# Tuning a minibinder against a CP4-6 prophage protein

The target is a CP4-6 prophage protein from Enterobacterales. Its binding site spans several strands and neighbouring loops, with many acidic and polar side chains and a loop phenylalanine.

Target sequence: MKHIPSLLLAGALLLPLSAQAVPNLWSADSGQGVTEYRITNTEGSVFTVNCTGNPDEDNTLQHSVAVSPVNGQGVDSHFSTEAYIVVVIDDQQYGIPSSLGWRNADNAWFAFIEAIGSATQFDVYLNDRHVGAWEPRQKNVQKVLADIASCATTHRE

The starting minibinder, 66 residues long: EFVATVEVSQKELDLLKKYKEKNMSVSEKEKGGKLYAVITLKGDSPFPTIQIIFFLRKIKKKLKSQ

In silico complex, binder last:
């Protein structure tokens, strides 16, 4: 037994832990009034839709998109002065508004949510640079994003 | 790492720096005559946008109590 050092077995077990995200699999998690829809592509870049039930001072639900490139800093569309995020679905470009609560931004956000809720392939650009592509399976999209249409609501009574 | 940029007052910036969380750094940036906090989350934050939202909410509450 002393001729099978536990160190080699421990080293092998540690490597799989760094690859815990299943590529192209949407997951949803909720905390403190925010639902986070998250998906990692095969390169390790993360795309996230943040849906909040917590209105701001103007009674606006400031939903956002976050992008974390595998080889760069992650940014959020609402908490940035310089992030310009575009999602391409079926050759249609969806620019992500940095703020909601106005007709043009809310319409753009609604169109994005409607499109992403059934997308099985999409590309993401950050400041005109391609971040990557995601290819979730239809069953996963239908199951995890089933309620994402409620994220199109940008205000509360 | 994850970076959030938020327009702030000087008082808000001072509070953000004073009460920053563990694995968080806060610096400032001026652009167009406006003051911004640049908040960097280092390491594995599982919910970076949620963490930013609640940190900002906590600071706004502290500002009202001053």
């Amino acid at each position: 037994m002393k001729h099978i050092p536990s160190l080699l077995l421990a080293g092998a077990l540690l490597l799989p832990l760094s690859a815990q995200a299943v590529p192209n699999l949407w997951s949803a998690d909720s905390g403190q009034g925010v639902t986070e829809y998250r998906i990692t592509n095969t390169e390790g870049s993360v795309f996230t839709v943040n849906c909040t039930g917590n209105p701001d001072e103007d009674n606006t639900l400031q939903h956002s998109v976050a992008v974390s490139p595998v080889n760069g800093q992650g940014v959020d569309s609402h908490f940035s002065t310089e992030a310009y995020i575009v999602v391409v679905i079926d050759d249609q470009q969806y620019g992500i508004p940095s703020s909601l609560g106005w007709r043009n931004a809310d319409n753009a956000w609604f169109a994005f949510i409607e499109a992403i809720g059934s997308a099985t392939q999409f590309d993401v650009y950050l400041n005109d640079r391609h971040v990557g592509a995601w290819e979730p399976r239809q069953k996963n999209v239908q199951k995890v994003l089933a309620d994402i249409a409620s994220c199109a609501t940008t205000h509360r009574e | 790492e994850f970076v959030a940029t938020v327009e702030v007052s000087q008082k808000e910036l001072d509070l953000l720096k004073k009460y920053k969380e563990k694995n968080m750094s806060v610096s400032e940036k001026e652009k167009g005559g406006k003051l911004y906090a640049v908040i960097t989350l280092k390491g594995d934050s599982p919910f970076p946008t949620i963490q930013i939202i609640f940190f900002l909410r906590k600071i706004k509450k502290k500002l009202k109590s001053q």

The binder's first strand makes backbone hydrogen bonds with the target around Gly74 and Phe79. A binder loop faces the target's Asp29, Glu36 and Arg38, and the helix that follows runs past target Phe79 toward Glu57.

All structures here are computed, and every verdict on binding is a prediction from a modelled interface, not a measurement. Each mutant is built on and compared with the incumbent, the best design so far.

## The loop and the helix

Does F47H send predicted binding up, down, or leave it flat? Up, by a lot. In the binder's loop, Phe47 rests against the target's Asp29 and Glu36. Histidine keeps both contacts and adds hydrogen bonds to target Glu36 and Arg38. A ring with polar nitrogens probably suits this charged patch better than a hydrocarbon one. This mutant becomes the incumbent.

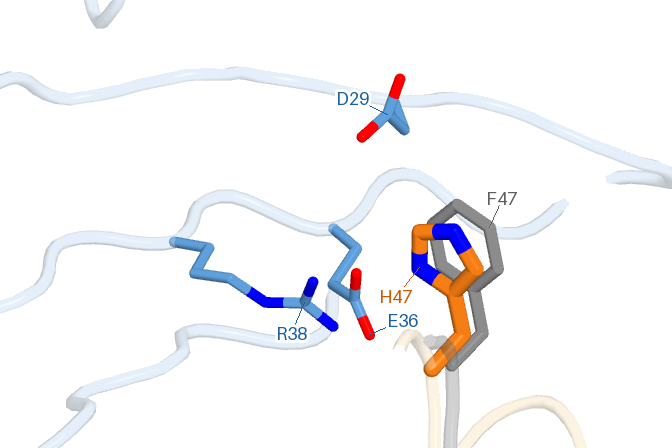
F47H beside target Asp29, Glu36 and Arg38, with the old side chain in gray, the new one in orange and target residues in blue. Only one of the repeated predictions is pictured each time, with dashes for its possible hydrogen bonds; only those that persist from model to model count as bonds in the text.

What is the net effect of K60A? A large loss in predicted binding. Lys60, on the binder's helix, forms a salt bridge with target Glu57. Alanine has neither the charge nor the reach for that, and the mutant cannot be placed reliably on the target. The charge pair may help anchor this end of the helix, and Lys60 stays.

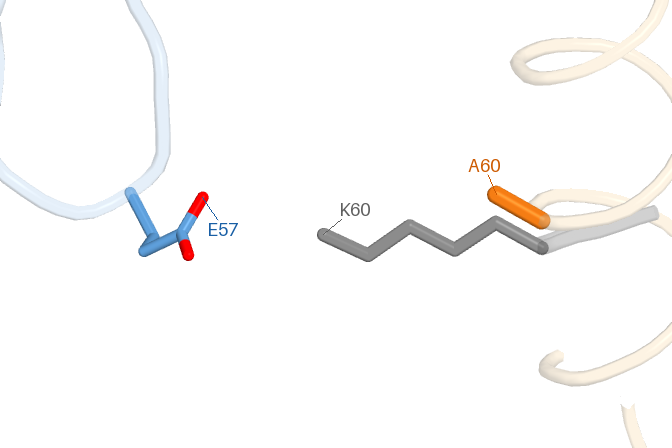
K60A with the target's Glu57.

Is a mutant carrying I53L and K60F at least as good as the incumbent? No, it is predicted to fall far short. On the binder's helix, Leu53 touches target Phe79 as isoleucine does, but Phe60 gives up the salt bridge and finds no lasting partner. Elsewhere, binder Val6 gains contact with target Phe79, and binder His47 loses its bond to target Arg38. Given K60A, the missing lysine is the likelier culprit, though the two mutations are not separated.

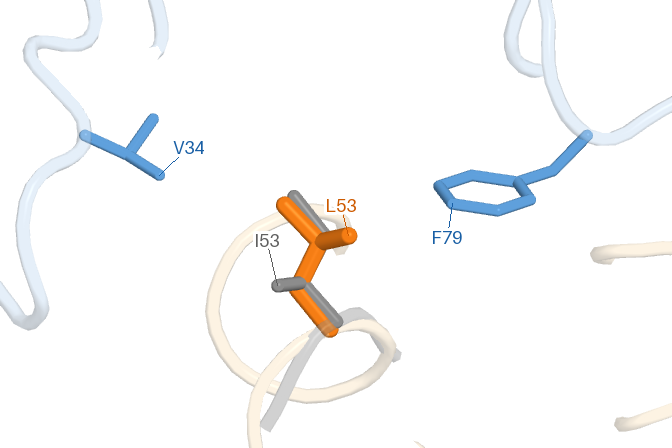
I53L with the target's Val34 and Phe79.

## The strands and the loop

What does F2V do to binding? It is predicted to weaken it sharply. Phe2, on the binder's first strand, lies across the target's Ala66, Gly74, Val75 and Asp76. With valine, no trustworthy bound arrangement emerges. A short, branched side chain probably cannot cover the surface that the flat ring does.

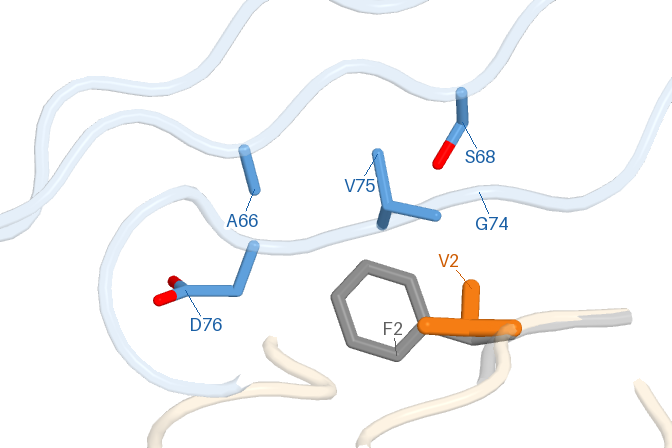
F2V, overlaid on the incumbent's pose, with target Ala66, Ser68, Gly74, Val75 and Asp76.

Might P46K be expected to bind more poorly? No, predicted binding is similar. This binder loop position bonds to target Arg38 through its backbone, which lysine can do too. On the helix, binder Ile50 picks up contact with target Gly31 and binder Arg57 bonds to target Gln32, while binder His47 loses its bond to target Arg38. With no net advantage, the incumbent keeps Pro46.

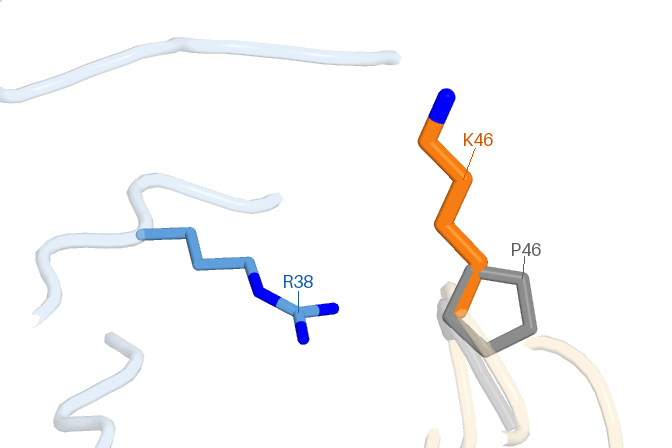
P46K with the target's Arg38.

Would swapping the incumbent for a mutant with T5E and H47Y improve things? No, it is a predicted setback. On the binder's first strand, Glu5 keeps the backbone bond to target Phe79 and adds hydrogen bonds to target Thr81. Binder Val6 and Lys31 also gain contacts with that target loop. Binder Tyr47, however, sits against target Asp29 and Glu36 without histidine's hydrogen bonds. That loss may outweigh the gains, but this pair cannot settle the blame. Neither mutation is kept.

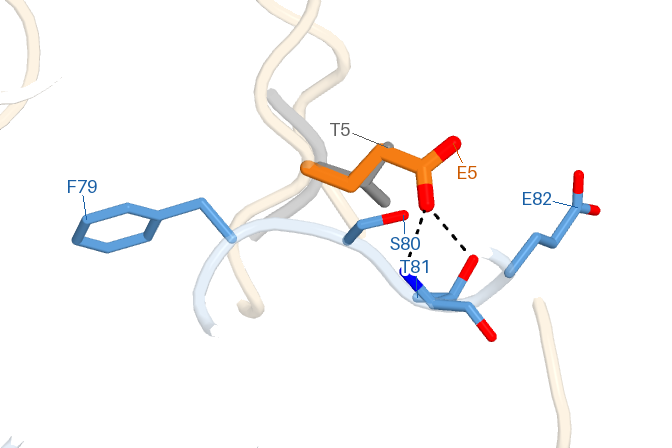
T5E with the target's Phe79, Ser80, Thr81 and Glu82.

Up, down, or flat: where do P46G and H47F together take predicted binding? Far down. Binder Gly46 retains the backbone bond to target Arg38, while the return to Phe47 removes histidine's hydrogen bonds. New contacts from the binder's Thr49, Ile53 and Arg57 do not rescue it. Undoing the first mutation could explain the drop by itself, although glycine may also loosen the loop.

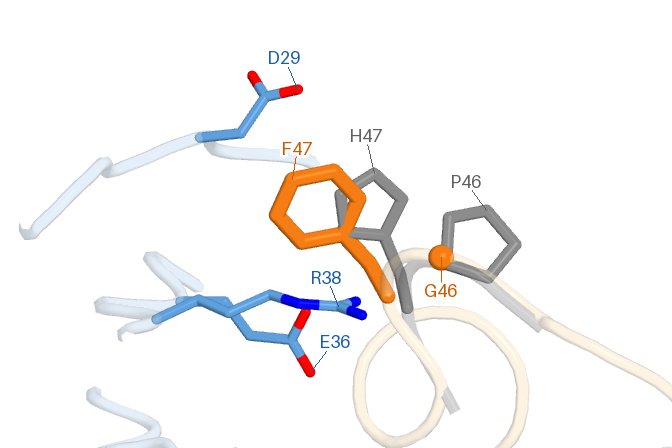
H47F and P46G with the target's Asp29, Glu36 and Arg38.

What is the net effect of altering the incumbent with F2M and A4L? A heavy predicted loss. On the binder's first strand, flexible methionine replaces the Phe2 ring, and bulky leucine replaces Ala4, which only grazes target Phe79. The resulting complex is too uncertain to read contacts from. Losing the ring is a plausible cause, but crowding by leucine could contribute.

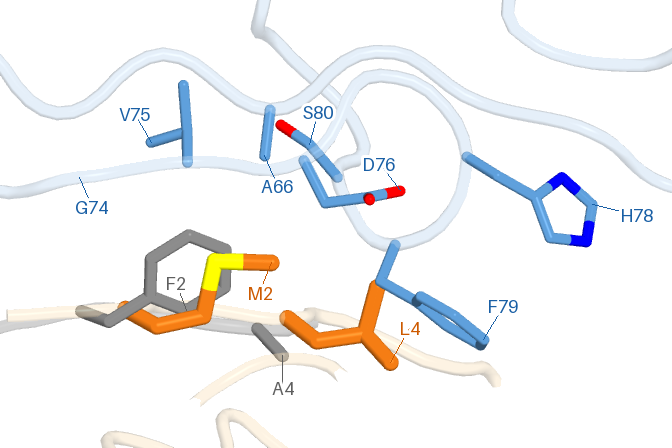
F2M and A4L, overlaid on the incumbent's pose, with target Ala66, Gly74, Val75, Asp76, His78, Phe79 and Ser80.

Does a mutant with K29T and S45P clear the bar set by the incumbent? Yes, and it is predicted to surpass it. On the binder's second strand, Thr29 drops the hydrogen bond that lysine makes to target Thr81. In the binder's loop, Pro45 just brushes target Arg38, where serine has no steady contact. Binder Arg57 gains a bond to target Gln32, and binder His47 loses its bond to target Arg38.

These contacts do not explain the gain. Proline may stiffen the loop in a useful shape, but neither mutation is tested alone. Both join F47H in the new incumbent.

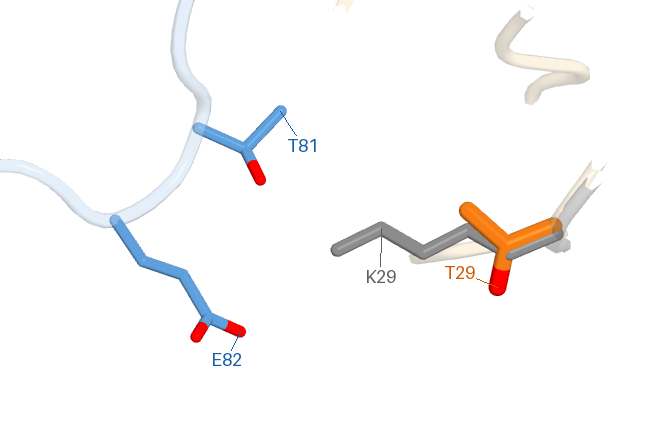
K29T with the target's Thr81 and Glu82.

What does V3H do to binding? It greatly weakens it in the prediction. Val3, on the binder's first strand, leans on target Gln73 and pairs its backbone with target Gly74. Histidine keeps both interactions and forms a hydrogen bond to Gln73, while binder Glu1 loses its own bond to that residue. This trade hardly accounts for so large a drop, so valine's strong preference for strands may be what matters.

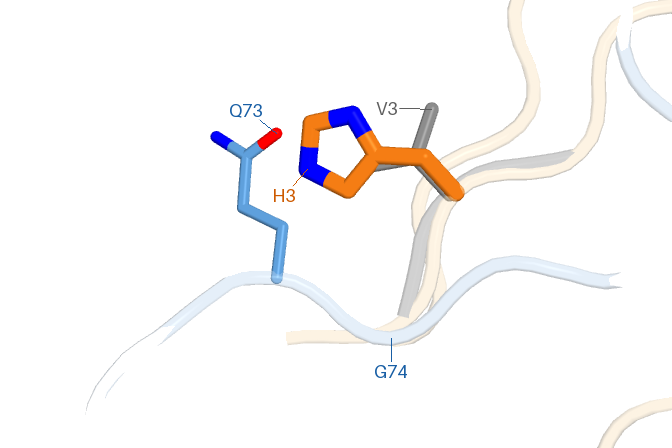
V3H with the target's Gln73 and Gly74.

Might H47Y on its own bind the target more poorly? Yes, much poorer binding is expected. Tyrosine in the binder's loop still touches target Asp29 and Glu36, but histidine's hydrogen bond to Glu36 disappears. A new contact between binder Phe54 and target Gly31 does not compensate. Phenylalanine and tyrosine both lack the Glu36 bond and both fare badly, which suggests that it is histidine's key contribution. The bond to target Arg38, already absent in the incumbent, seems dispensable.

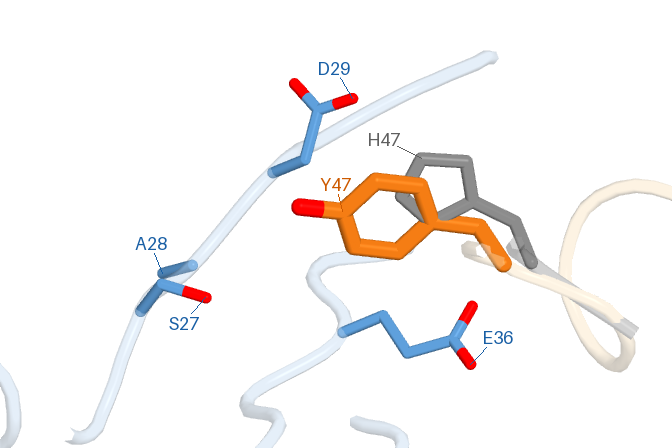
H47Y with the target's Ser27, Ala28, Asp29 and Glu36.

Would trading the incumbent for the F2W mutant be an improvement? No, it is a major predicted setback. Tryptophan on the binder's first strand still meets target Gly74, Val75 and Asp76, but misses Ala66. Being aromatic is apparently not enough, and the larger double ring may be unable to settle where phenylalanine does.

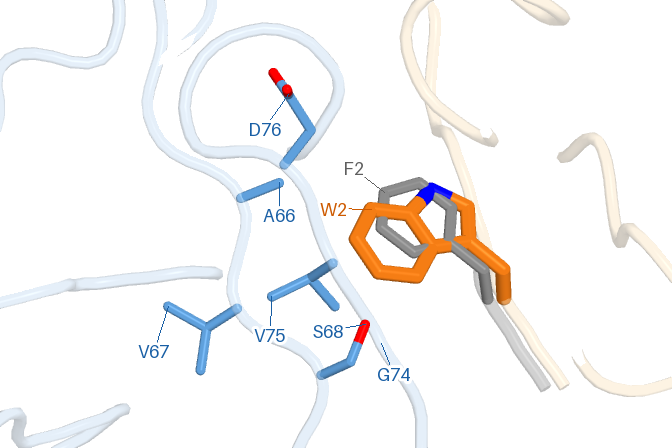
F2W with the target's Ala66, Val67, Ser68, Gly74, Val75 and Asp76.

## Along the first strand and the helix

With V6I and F54L, is predicted binding up, down, or flat? Down. Ile6 on the binder's strand keeps valine's contact with target Phe79, and Leu54 on its helix keeps phenylalanine's contact with target Gln32. Binder Arg57 loses its hydrogen bond to that glutamine. Subtle changes in fit may be responsible, but the contacts do not single out either mutation, and both are left behind.

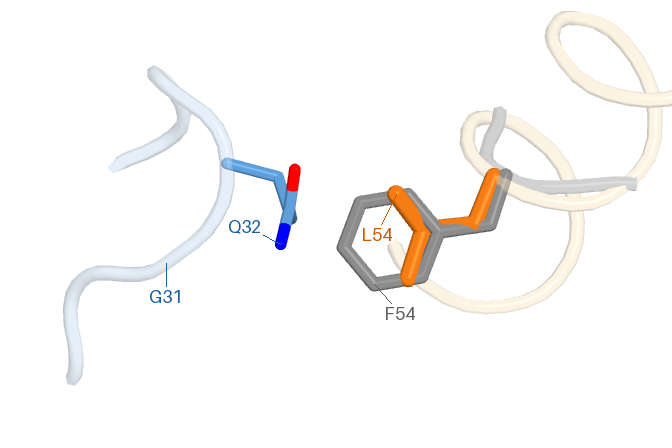
F54L with the target's Gly31 and Gln32.

What is the net result of F2Q? A large loss in computed binding. Glutamine puts a flexible, polar side chain where binder Phe2 covers target Ala66 and the stretch from Gly74 to Asp76, and the mutant finds no dependable docking position. An amide is probably a poor substitute for a broad nonpolar face here.

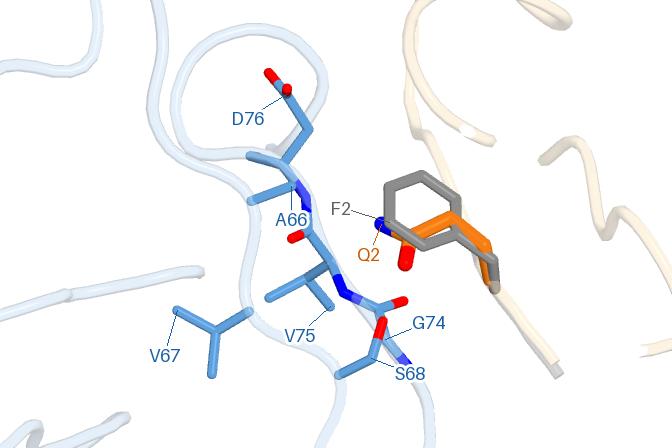
F2Q, overlaid on the incumbent's pose, with target Ala66, Val67, Ser68, Gly74, Val75 and Asp76.

Does F2L at least match the incumbent? No, its predicted binding is far weaker. Binder Leu2 reaches target Gly74 and Val75 but loses Ala66 and Asp76. The effects also spread. Binder Thr49 loses its bond to target Asp76 and its contact with Phe79, though it gains a backbone bond to target Glu36, against which binder His47 no longer packs. Phenylalanine's particular shape may help seat the neighbouring interface.

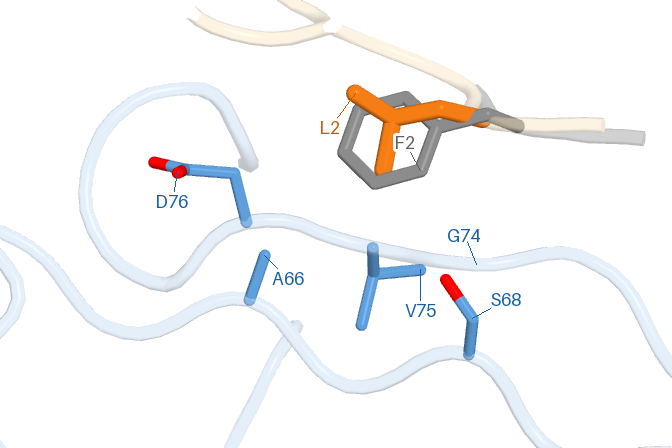
F2L with the target's Ala66, Ser68, Gly74, Val75 and Asp76.

What does I50R do to binding? It is predicted to strengthen it. Ile50, early in the binder's helix, touches target Val34 and Glu36. Arginine keeps both, reaches target Gly31 and forms a salt bridge with target Asp29, although binder Arg57 loses its bond to target Gln32. Arginine's long hydrocarbon stem likely stands in for isoleucine while its positive tip complements the acidic patch. This mutant takes over as the incumbent.

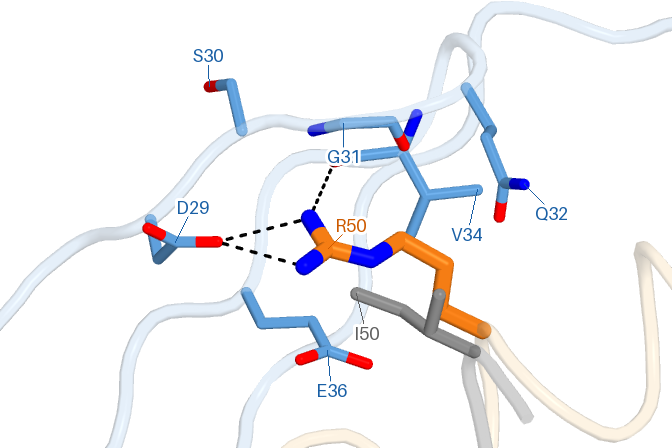
I50R with the target's Asp29, Ser30, Gly31, Gln32, Val34 and Glu36.

Might T49R be expected to bind more poorly? Yes, far poorer binding is predicted. Thr49 on the binder's helix makes hydrogen bonds to target Asn50 and Asp76 and nestles against both, as well as Phe79. With arginine, there is no convincing model of the complex. Despite the nearby acids, this snug spot probably lacks room for so long a side chain. Thr49 stays.

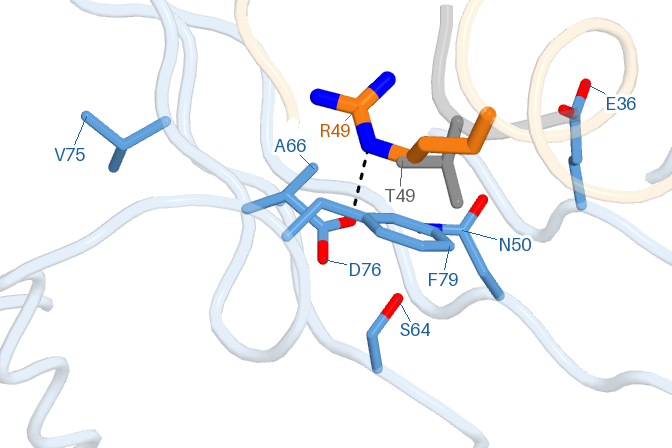
T49R with the target's Glu36, Asn50, Ser64, Ala66, Val75, Asp76 and Phe79.

## The whole interface

The best design carries K29T, S45P, F47H and I50R. Its interface is modelled with confidence, and it is predicted to bind far better than the start.

Its sequence: EFVATVEVSQKELDLLKKYKEKNMSVSETEKGGKLYAVITLKGDPPHPTRQIIFFLRKIKKKLKSQ

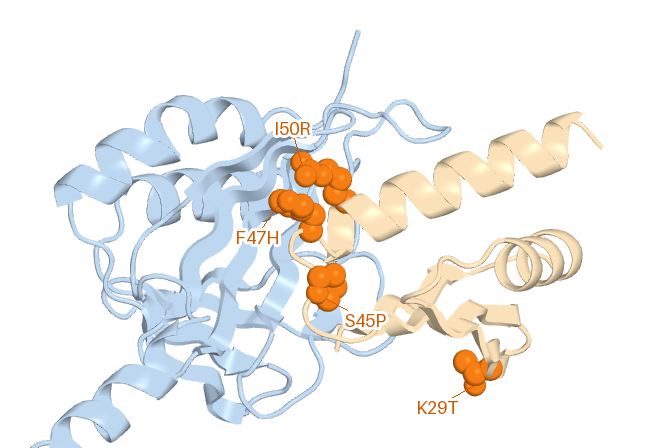
The final complex, with the target in pale blue, the binder in pale orange and the side chains that differ from the start as orange spheres.

The predictions favor a binder that meets this target's acids with well-placed partners: histidine at position 47 to bond with target Glu36, arginine at 50 for target Asp29, and lysine at 60 for target Glu57. On the binder's first strand, they favor phenylalanine at position 2 over every replacement tried, and valine over histidine at 3. Binder position 49 suits a small, hydrogen-bonding threonine beside target Asn50 and Asp76.

The binder's Ile52, Ile53 and Leu56 supply nonpolar contacts to target Phe79, though none is tested alone. Its Thr29 and Pro45 are favored as a pair, and position 46, which binds through its backbone, tolerates lysine.

The predictions argue against replacing the binder's Phe2 or Lys60, using phenylalanine or tyrosine at 47, or putting arginine at 49. Even on this acidic surface, added positive charge appears to help only where the side chain both fits and reaches a partner.